A binder for peptide methionine sulfoxide reductase 2 from Saccharomycetaceae faced a chemically mixed site. Loops, strands and a short helical stretch placed charged and polar groups beside tryptophans and leucines, so a partner had to cover nonpolar surface while compensating any polar groups it stripped of water.

The target sequence was: MNKWSRLYVITVRRTFPGRRNIVLTQYWNKSKKMSDESNDVKWNDALTPLQLMVLRDKATERPNTGAYLHTNESGVYHCANCDRPLYSSKAKFDARCGWPAFYEEVSPGAITYHRDNSLMPARVEICCARCGGHLGHVFEGEGWKQLLNLPKDTRHCVNSASLNLKKD

The starting binder, a nanobody (VHH), was: QVQLVESGGGLVQVGGSLRLSCVVSGSDFSDFSVGWYRQAPGKRREMVADISNTGKPKYAGSVKGRFTISRDNAKKTSYLQMNNVKPEDTGVYYCRLPPKDMYWGQGTQVTVSS

All structures and binding changes came from a computational model, and none was measured. Residues were numbered sequentially along each chain, not by an antibody scheme. A script chose the edits and applied them to the best design so far, called the baseline.

In the starting complex, F32 in the binder's CDR1 lay against target P63, C97 and W99. In CDR2, D50 formed a salt bridge with target R96, while CDR3 reached target C97, M120, F139 and E142. Framework residue M47 rested on target W144 and L147.

## Mutant 1

Under F32V and I51F, the predicted interface became far weaker. Binder F32 had lain against target P63, C97 and W99, whereas I51 had only grazed target R96. The mutant could not be placed reliably. Loss of the aromatic ring was a plausible cause, but could not be separated from the added bulk at position 51.

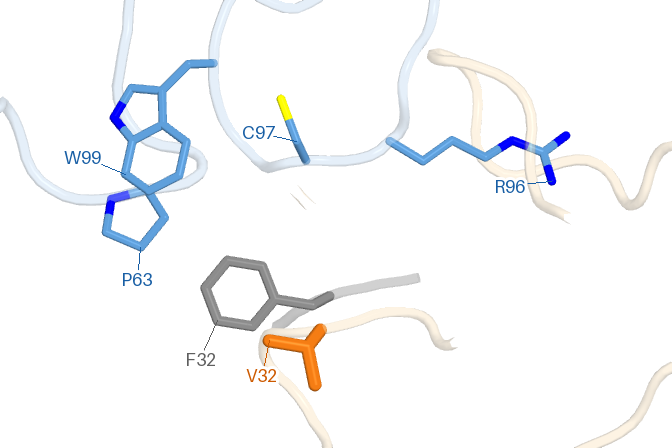
F32V is overlaid on the earlier pose near target P63, C97 and W99, with the old side chain gray, the new one orange and target residues blue. Each close-up shows one of several predicted models, with close polar atoms joined by dashes; the discussion ignores those that don't recur across predictions.

## Mutant 2

Given F32V, D50S, S52L and P98L, the model expected greatly diminished binding. Besides shrinking F32, the edits removed the carboxylate paired with target R96 and replaced S52 and P98, which had touched target R96 and C97, respectively. No dependable complex emerged to show which loss mattered most.

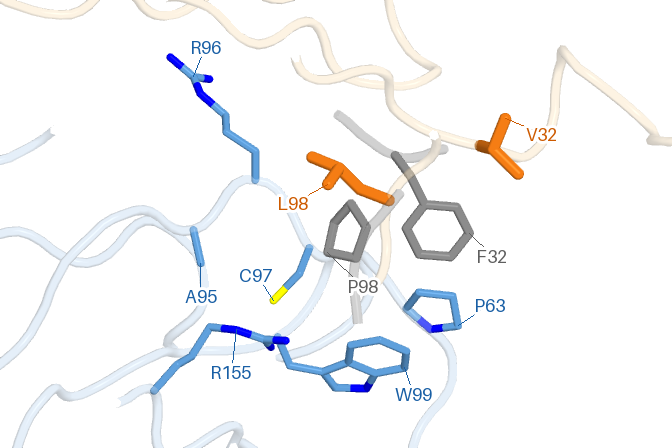
F32V and P98L are shown with target P63, R96, C97 and W99.

## Mutant 3

The predicted grip of the mutant carrying F32L, S52M, K100V and D101N was far looser than before. Binder S52 had met target R96, K100 had met target E142, and D101 had been peripheral. The new arrangement was uncertain. Every mutant lacking F32 had fared badly, suggesting a need for its flat ring, although each carried other edits.

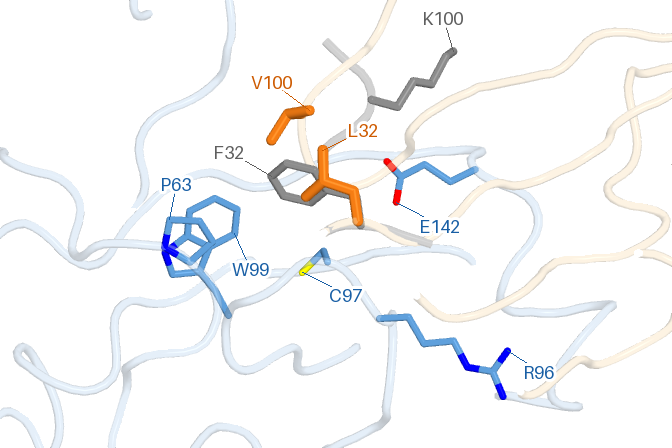
F32L and K100V are overlaid on the earlier pose near target P63, C97, W99 and E142.

## Mutant 4

Due to K58I, the modelled interaction was reinforced, and this mutant became the baseline. The CDR2 lysine had touched target R96 and L148, holding its positive charge near that of the arginine. Isoleucine kept both contacts and added target L147. The gain probably reflected relief of charge repulsion, together with a nonpolar side chain suited to the two leucines.

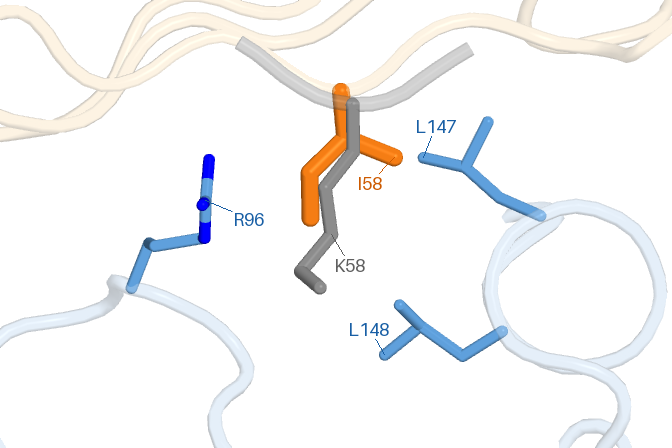
K58I is shown with target R96, L147 and L148.

## Mutant 5

The predicted affinity of the mutant with P57G and I58M came out behind the baseline. Methionine met the same target residues as isoleucine, position 57 remained marginal to target R96, and binder Y103 gained contact with target M120. These contacts did not explain the decline, though greater flexibility in CDR2 may have contributed.

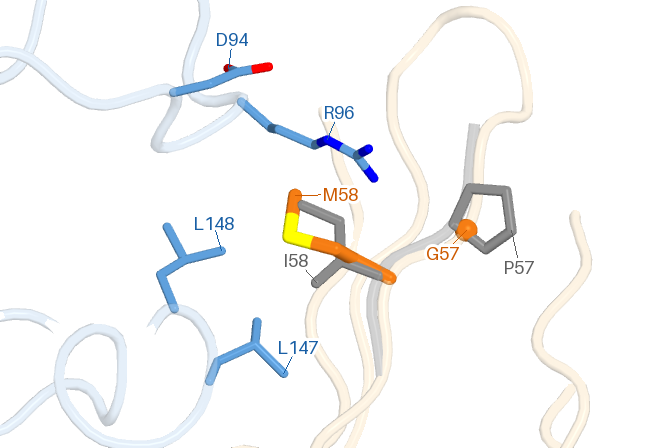
I58M and P57G are shown near target R96, L147 and L148, with the old binder overlaid on the new pose.

## Mutant 6

Under N53V, K56H, Y59P and P98I, the computed interface weakened sharply. Binder K56 had made a backbone hydrogen bond to target R96, P98 had rested on target C97, and N53 and Y59 had scarcely reached the target. No trustworthy structure resulted. Proline at 59 might have distorted the backbone, but its effect was not isolated.

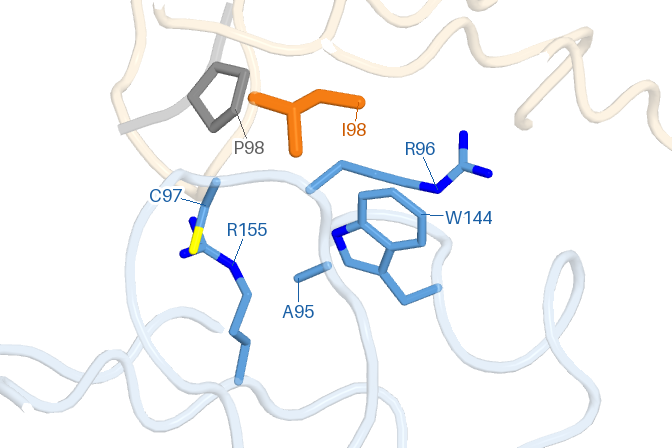
P98I is overlaid on the earlier pose near target R96, C97, W144 and R155.

## Mutant 7

Given N53L, the model expected diminished binding. Both side chains only brushed target N64 from CDR2, while binder P99 and K100 gained contacts with target F139 and E142, respectively. The contacts thus offered no clear cause, although leucine may have suited this polar edge less well than an amide.

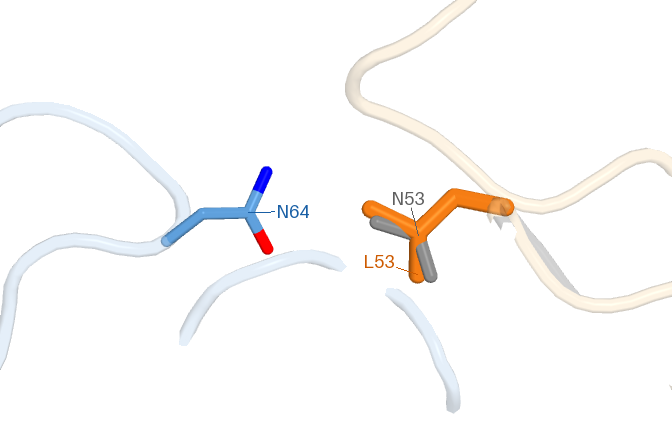
N53L is shown beside target N64, with the old binder overlaid on the new pose.

## Mutant 8

With D31E and M102I, the predicted grip was about as tight as before, and the baseline was retained. Binder position 31 kept its backbone hydrogen bond to target N64 but lost target P63. In CDR3, isoleucine kept the contact with target P121 and added target R123 and F139. The changes may have cancelled, or each may have mattered little.

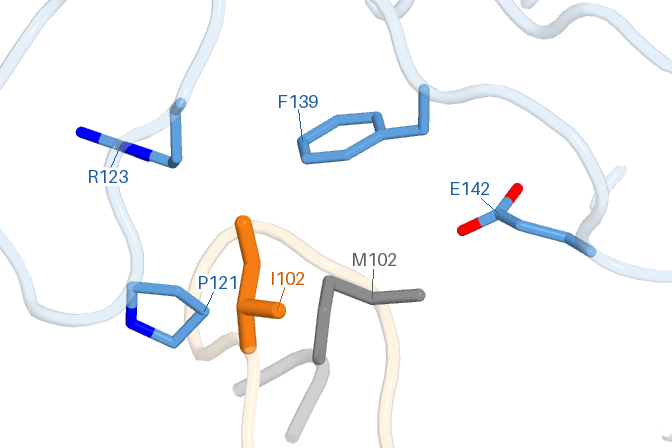
M102I is shown with target P121, R123, F139 and E142.

## Mutant 9

P98M and P99G reinforced the modelled interaction and were carried forward. The two CDR3 prolines had rested on target C97 and W99. Now M98 reached target W144, and the G99 backbone formed a hydrogen bond to target R155. The binder's own R96 gained a salt bridge with target E142, though it also approached the like charge of target R155. Removing both rigid rings plausibly let the loop settle into a better fit.

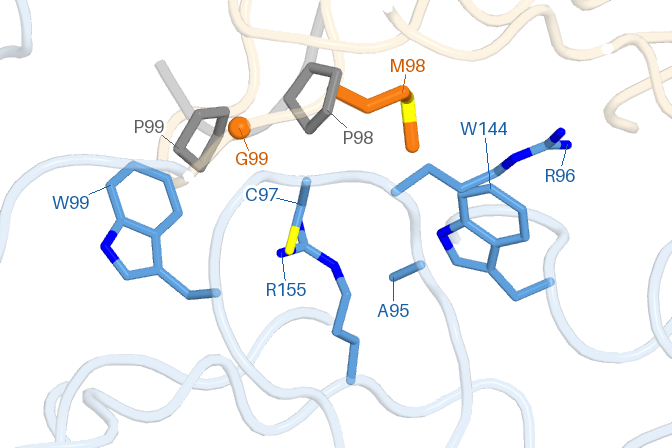
P98M and P99G are shown with target C97, W99, W144 and R155.

## Mutant 10

In predicted affinity, the mutant combining S33N, D50W, I58D and Y59I came out ahead, and it became the baseline. The binder shifted, and the salt bridge to target R96 passed from position 50 to D58, which gave up the leucine contacts of I58. W50 lay against that arginine and hydrogen-bonded to its backbone. N33 also bonded to that backbone, less extensively than S33 had, and both N33 and N53 bonded to target N64. I59 made no steady contact.

Binder D31 and F32 lost contact with target P63, and D31 lost its bond to target N64, while framework Y37 gained target L147. An aromatic ring and a carboxylate are complementary partners for arginine, which may explain the gain, but no single edit could be credited.

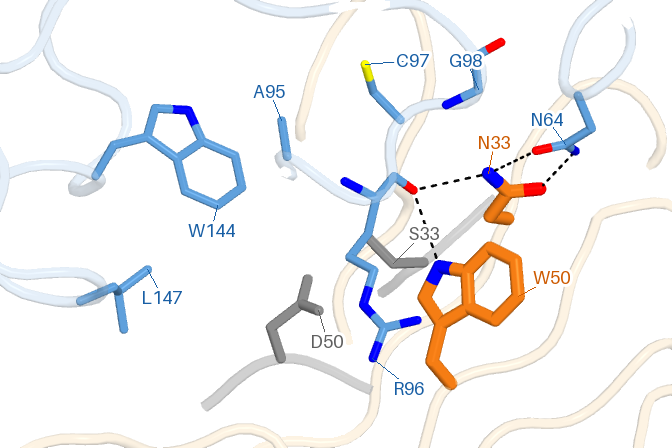
S33N and D50W are shown with target N64, R96, C97 and W144.

## Mutant 11

Under N33D and S52L, the predicted interface became much weaker. Binder N33 had linked target N64 and the backbone of target R96, while S52 had hardly touched target N64. The mutant had no reliable placement. Aspartate lacks the amide's hydrogen-bond donor, a possible cause, although the larger leucine could also have interfered.

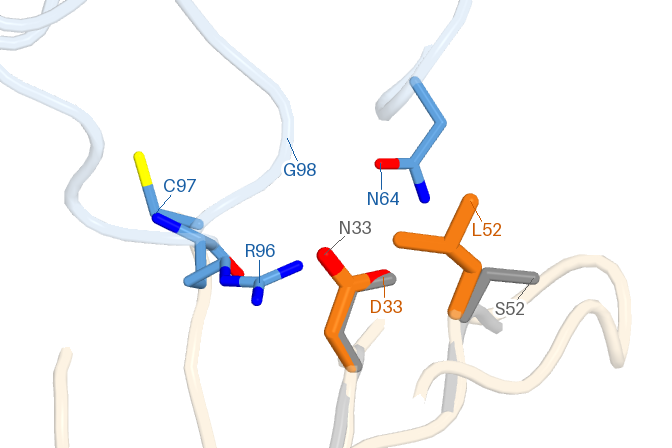
N33D and S52L are overlaid on the earlier pose near target N64 and R96.

## Mutant 12

Given N33H, R96E, D101N and M102W, the model expected severely diminished binding. Beyond replacing the N33 amide, the edits reversed the charge of binder R96, which had engaged target E142 and W144, and neutralized D101, the salt-bridge partner of target R123. They also enlarged M102, which had sat among target C97, E142, W144 and R155. With no credible complex, any of these could have been responsible.

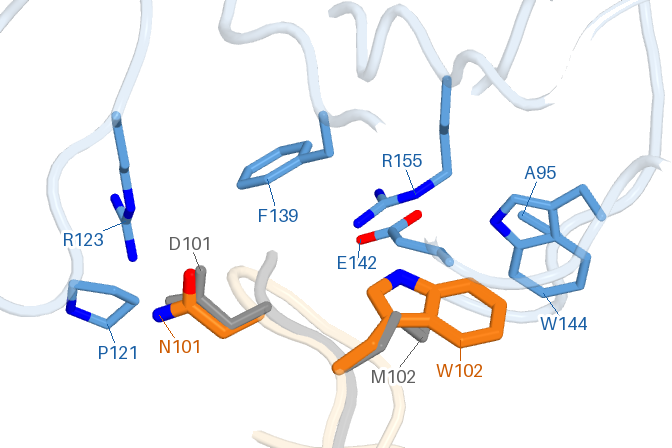
M102W and D101N are overlaid on the earlier pose near target R123, E142, W144 and R155.

## Mutant 13

With G99V and K100L, the computed grip was far looser than before. In the baseline, binder K100 lay along target T60, W99, R123 and C157, hydrogen-bonding to target H137 and, through its backbone, to target R155. The mutant's position was unresolved. Leucine lacks lysine's reach and amino group, and valine may have restricted the loop at G99, which had made only glancing contacts.

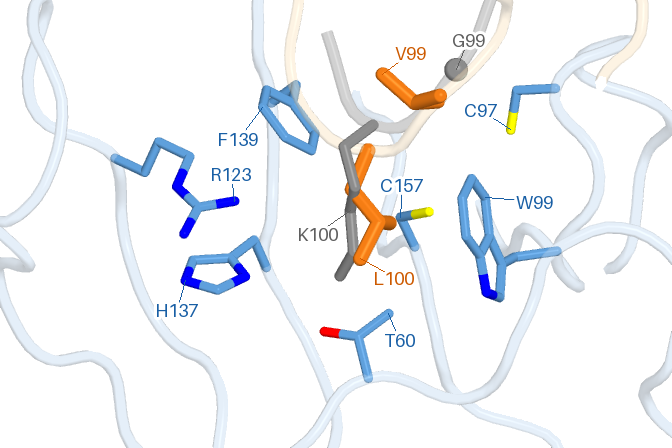
K100L and G99V are shown with target T60, W99, R123, H137 and C157.

## Mutant 14

Due to D58S alone, the modelled interaction was severely undermined. Serine could not replace the salt bridge from binder D58 to target R96, and no convincing complex was found. Since uncharged isoleucine had served earlier, the need for an acid probably belonged to the shifted arrangement, in which position 50 no longer supplied one.

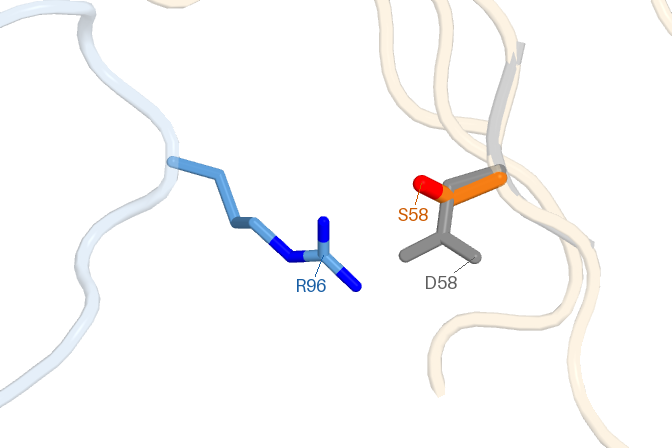
D58S is overlaid on the earlier pose beside target R96.

## Mutant 15

The predicted affinity of the mutant with M98E and G99W fell far behind the baseline. Binder M98 had leaned on target R96, and G99 had skirted target C97, W99 and R155. New contacts could not be assigned with confidence. Glutamate might have complemented the arginine, but the cost of burying its charge, or of fitting tryptophan in place of glycine, may have dominated.

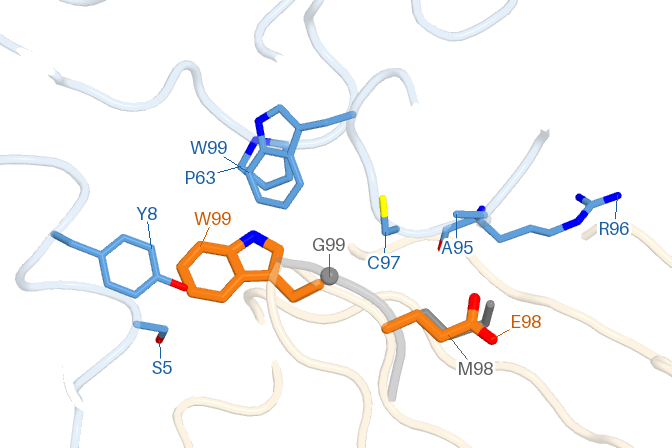
G99W and M98E are shown with target P63, R96, C97 and W99.

## Mutant 16

Under D58W and K100E, the computed interface became far weaker. W58 touched target R96 without a salt bridge, and E100 retained only faint contact with target W99 and R123. The binder moved, gaining a salt bridge from D31 to target R62 but losing hydrogen bonds from N53 to target N64 and from its own R96 to target E142. Both edits plausibly removed anchors.

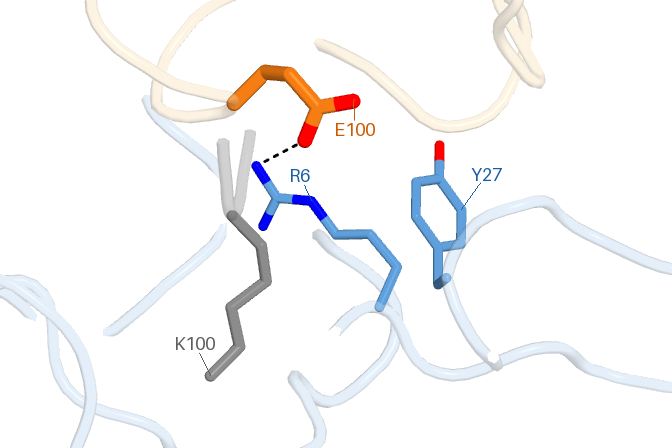
K100E is shown with target R6 and Y27, with the old binder overlaid on the new pose.

## Mutant 17

Given N53S, G99I, K100N and D101M, the model expected much poorer binding. In a shifted complex, S53 preserved the hydrogen bond to target N64 and I99 only grazed target W99. N100 still met target W99 but lost the bonds to target H137 and R155, while M101 touched target L119 and R123 without a salt bridge. The CDR3 edits therefore seemed the likelier cause.

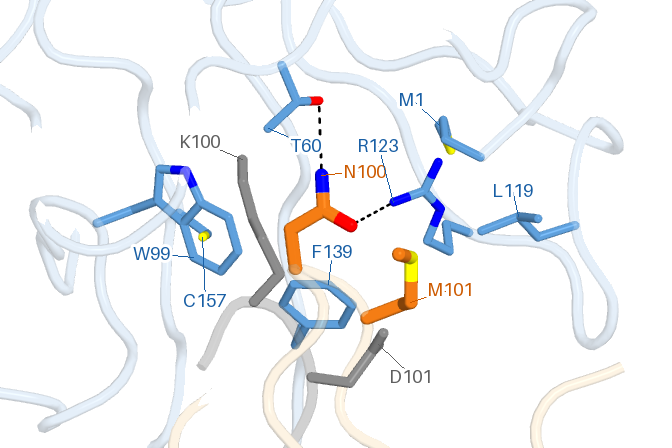
K100N and D101M are shown with target T60, W99, L119, R123 and C157.

## What the predictions favored

Mutant 10 was the best design overall, with far better predicted binding than the start. It carried S33N, D50W, K58D, Y59I, P98M and P99G, and its interface was modelled with confidence.

Its sequence was: QVQLVESGGGLVQVGGSLRLSCVVSGSDFSDFNVGWYRQAPGKRREMVAWISNTGKPDIAGSVKGRFTISRDNAKKTSYLQMNNVKPEDTGVYYCRLMGKDMYWGQGTQVTVSS

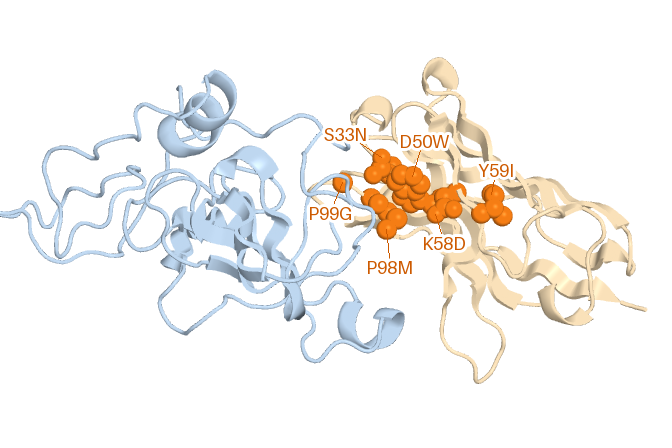
The whole final complex is shown with the target pale blue, the binder pale orange and side chains that differ from the start as orange spheres.

The predictions favored a binder that surrounded target R96 with an acid at position 58, an aromatic ring at 50 and methionines at 47 and 98. The evidence was firmest at 58, where single edits argued against lysine in the early arrangement and against losing aspartate in the later one. Neutral hydrogen-bonding side chains at binder positions 33 and 53 suited target N64.

In CDR3, the favored design had arginine at 96 against target E142 and W144, glycine at 99, a long lysine at 100 reaching target H137, an acid at 101 paired with target R123, and a flexible nonpolar side chain at 102. These preferences rested on contacts and combined edits, so they were less certain individually. With the same caution, the predictions argued against shrinking binder F32, adding bulk at 52 or 99, and shortening K100 or reversing its charge.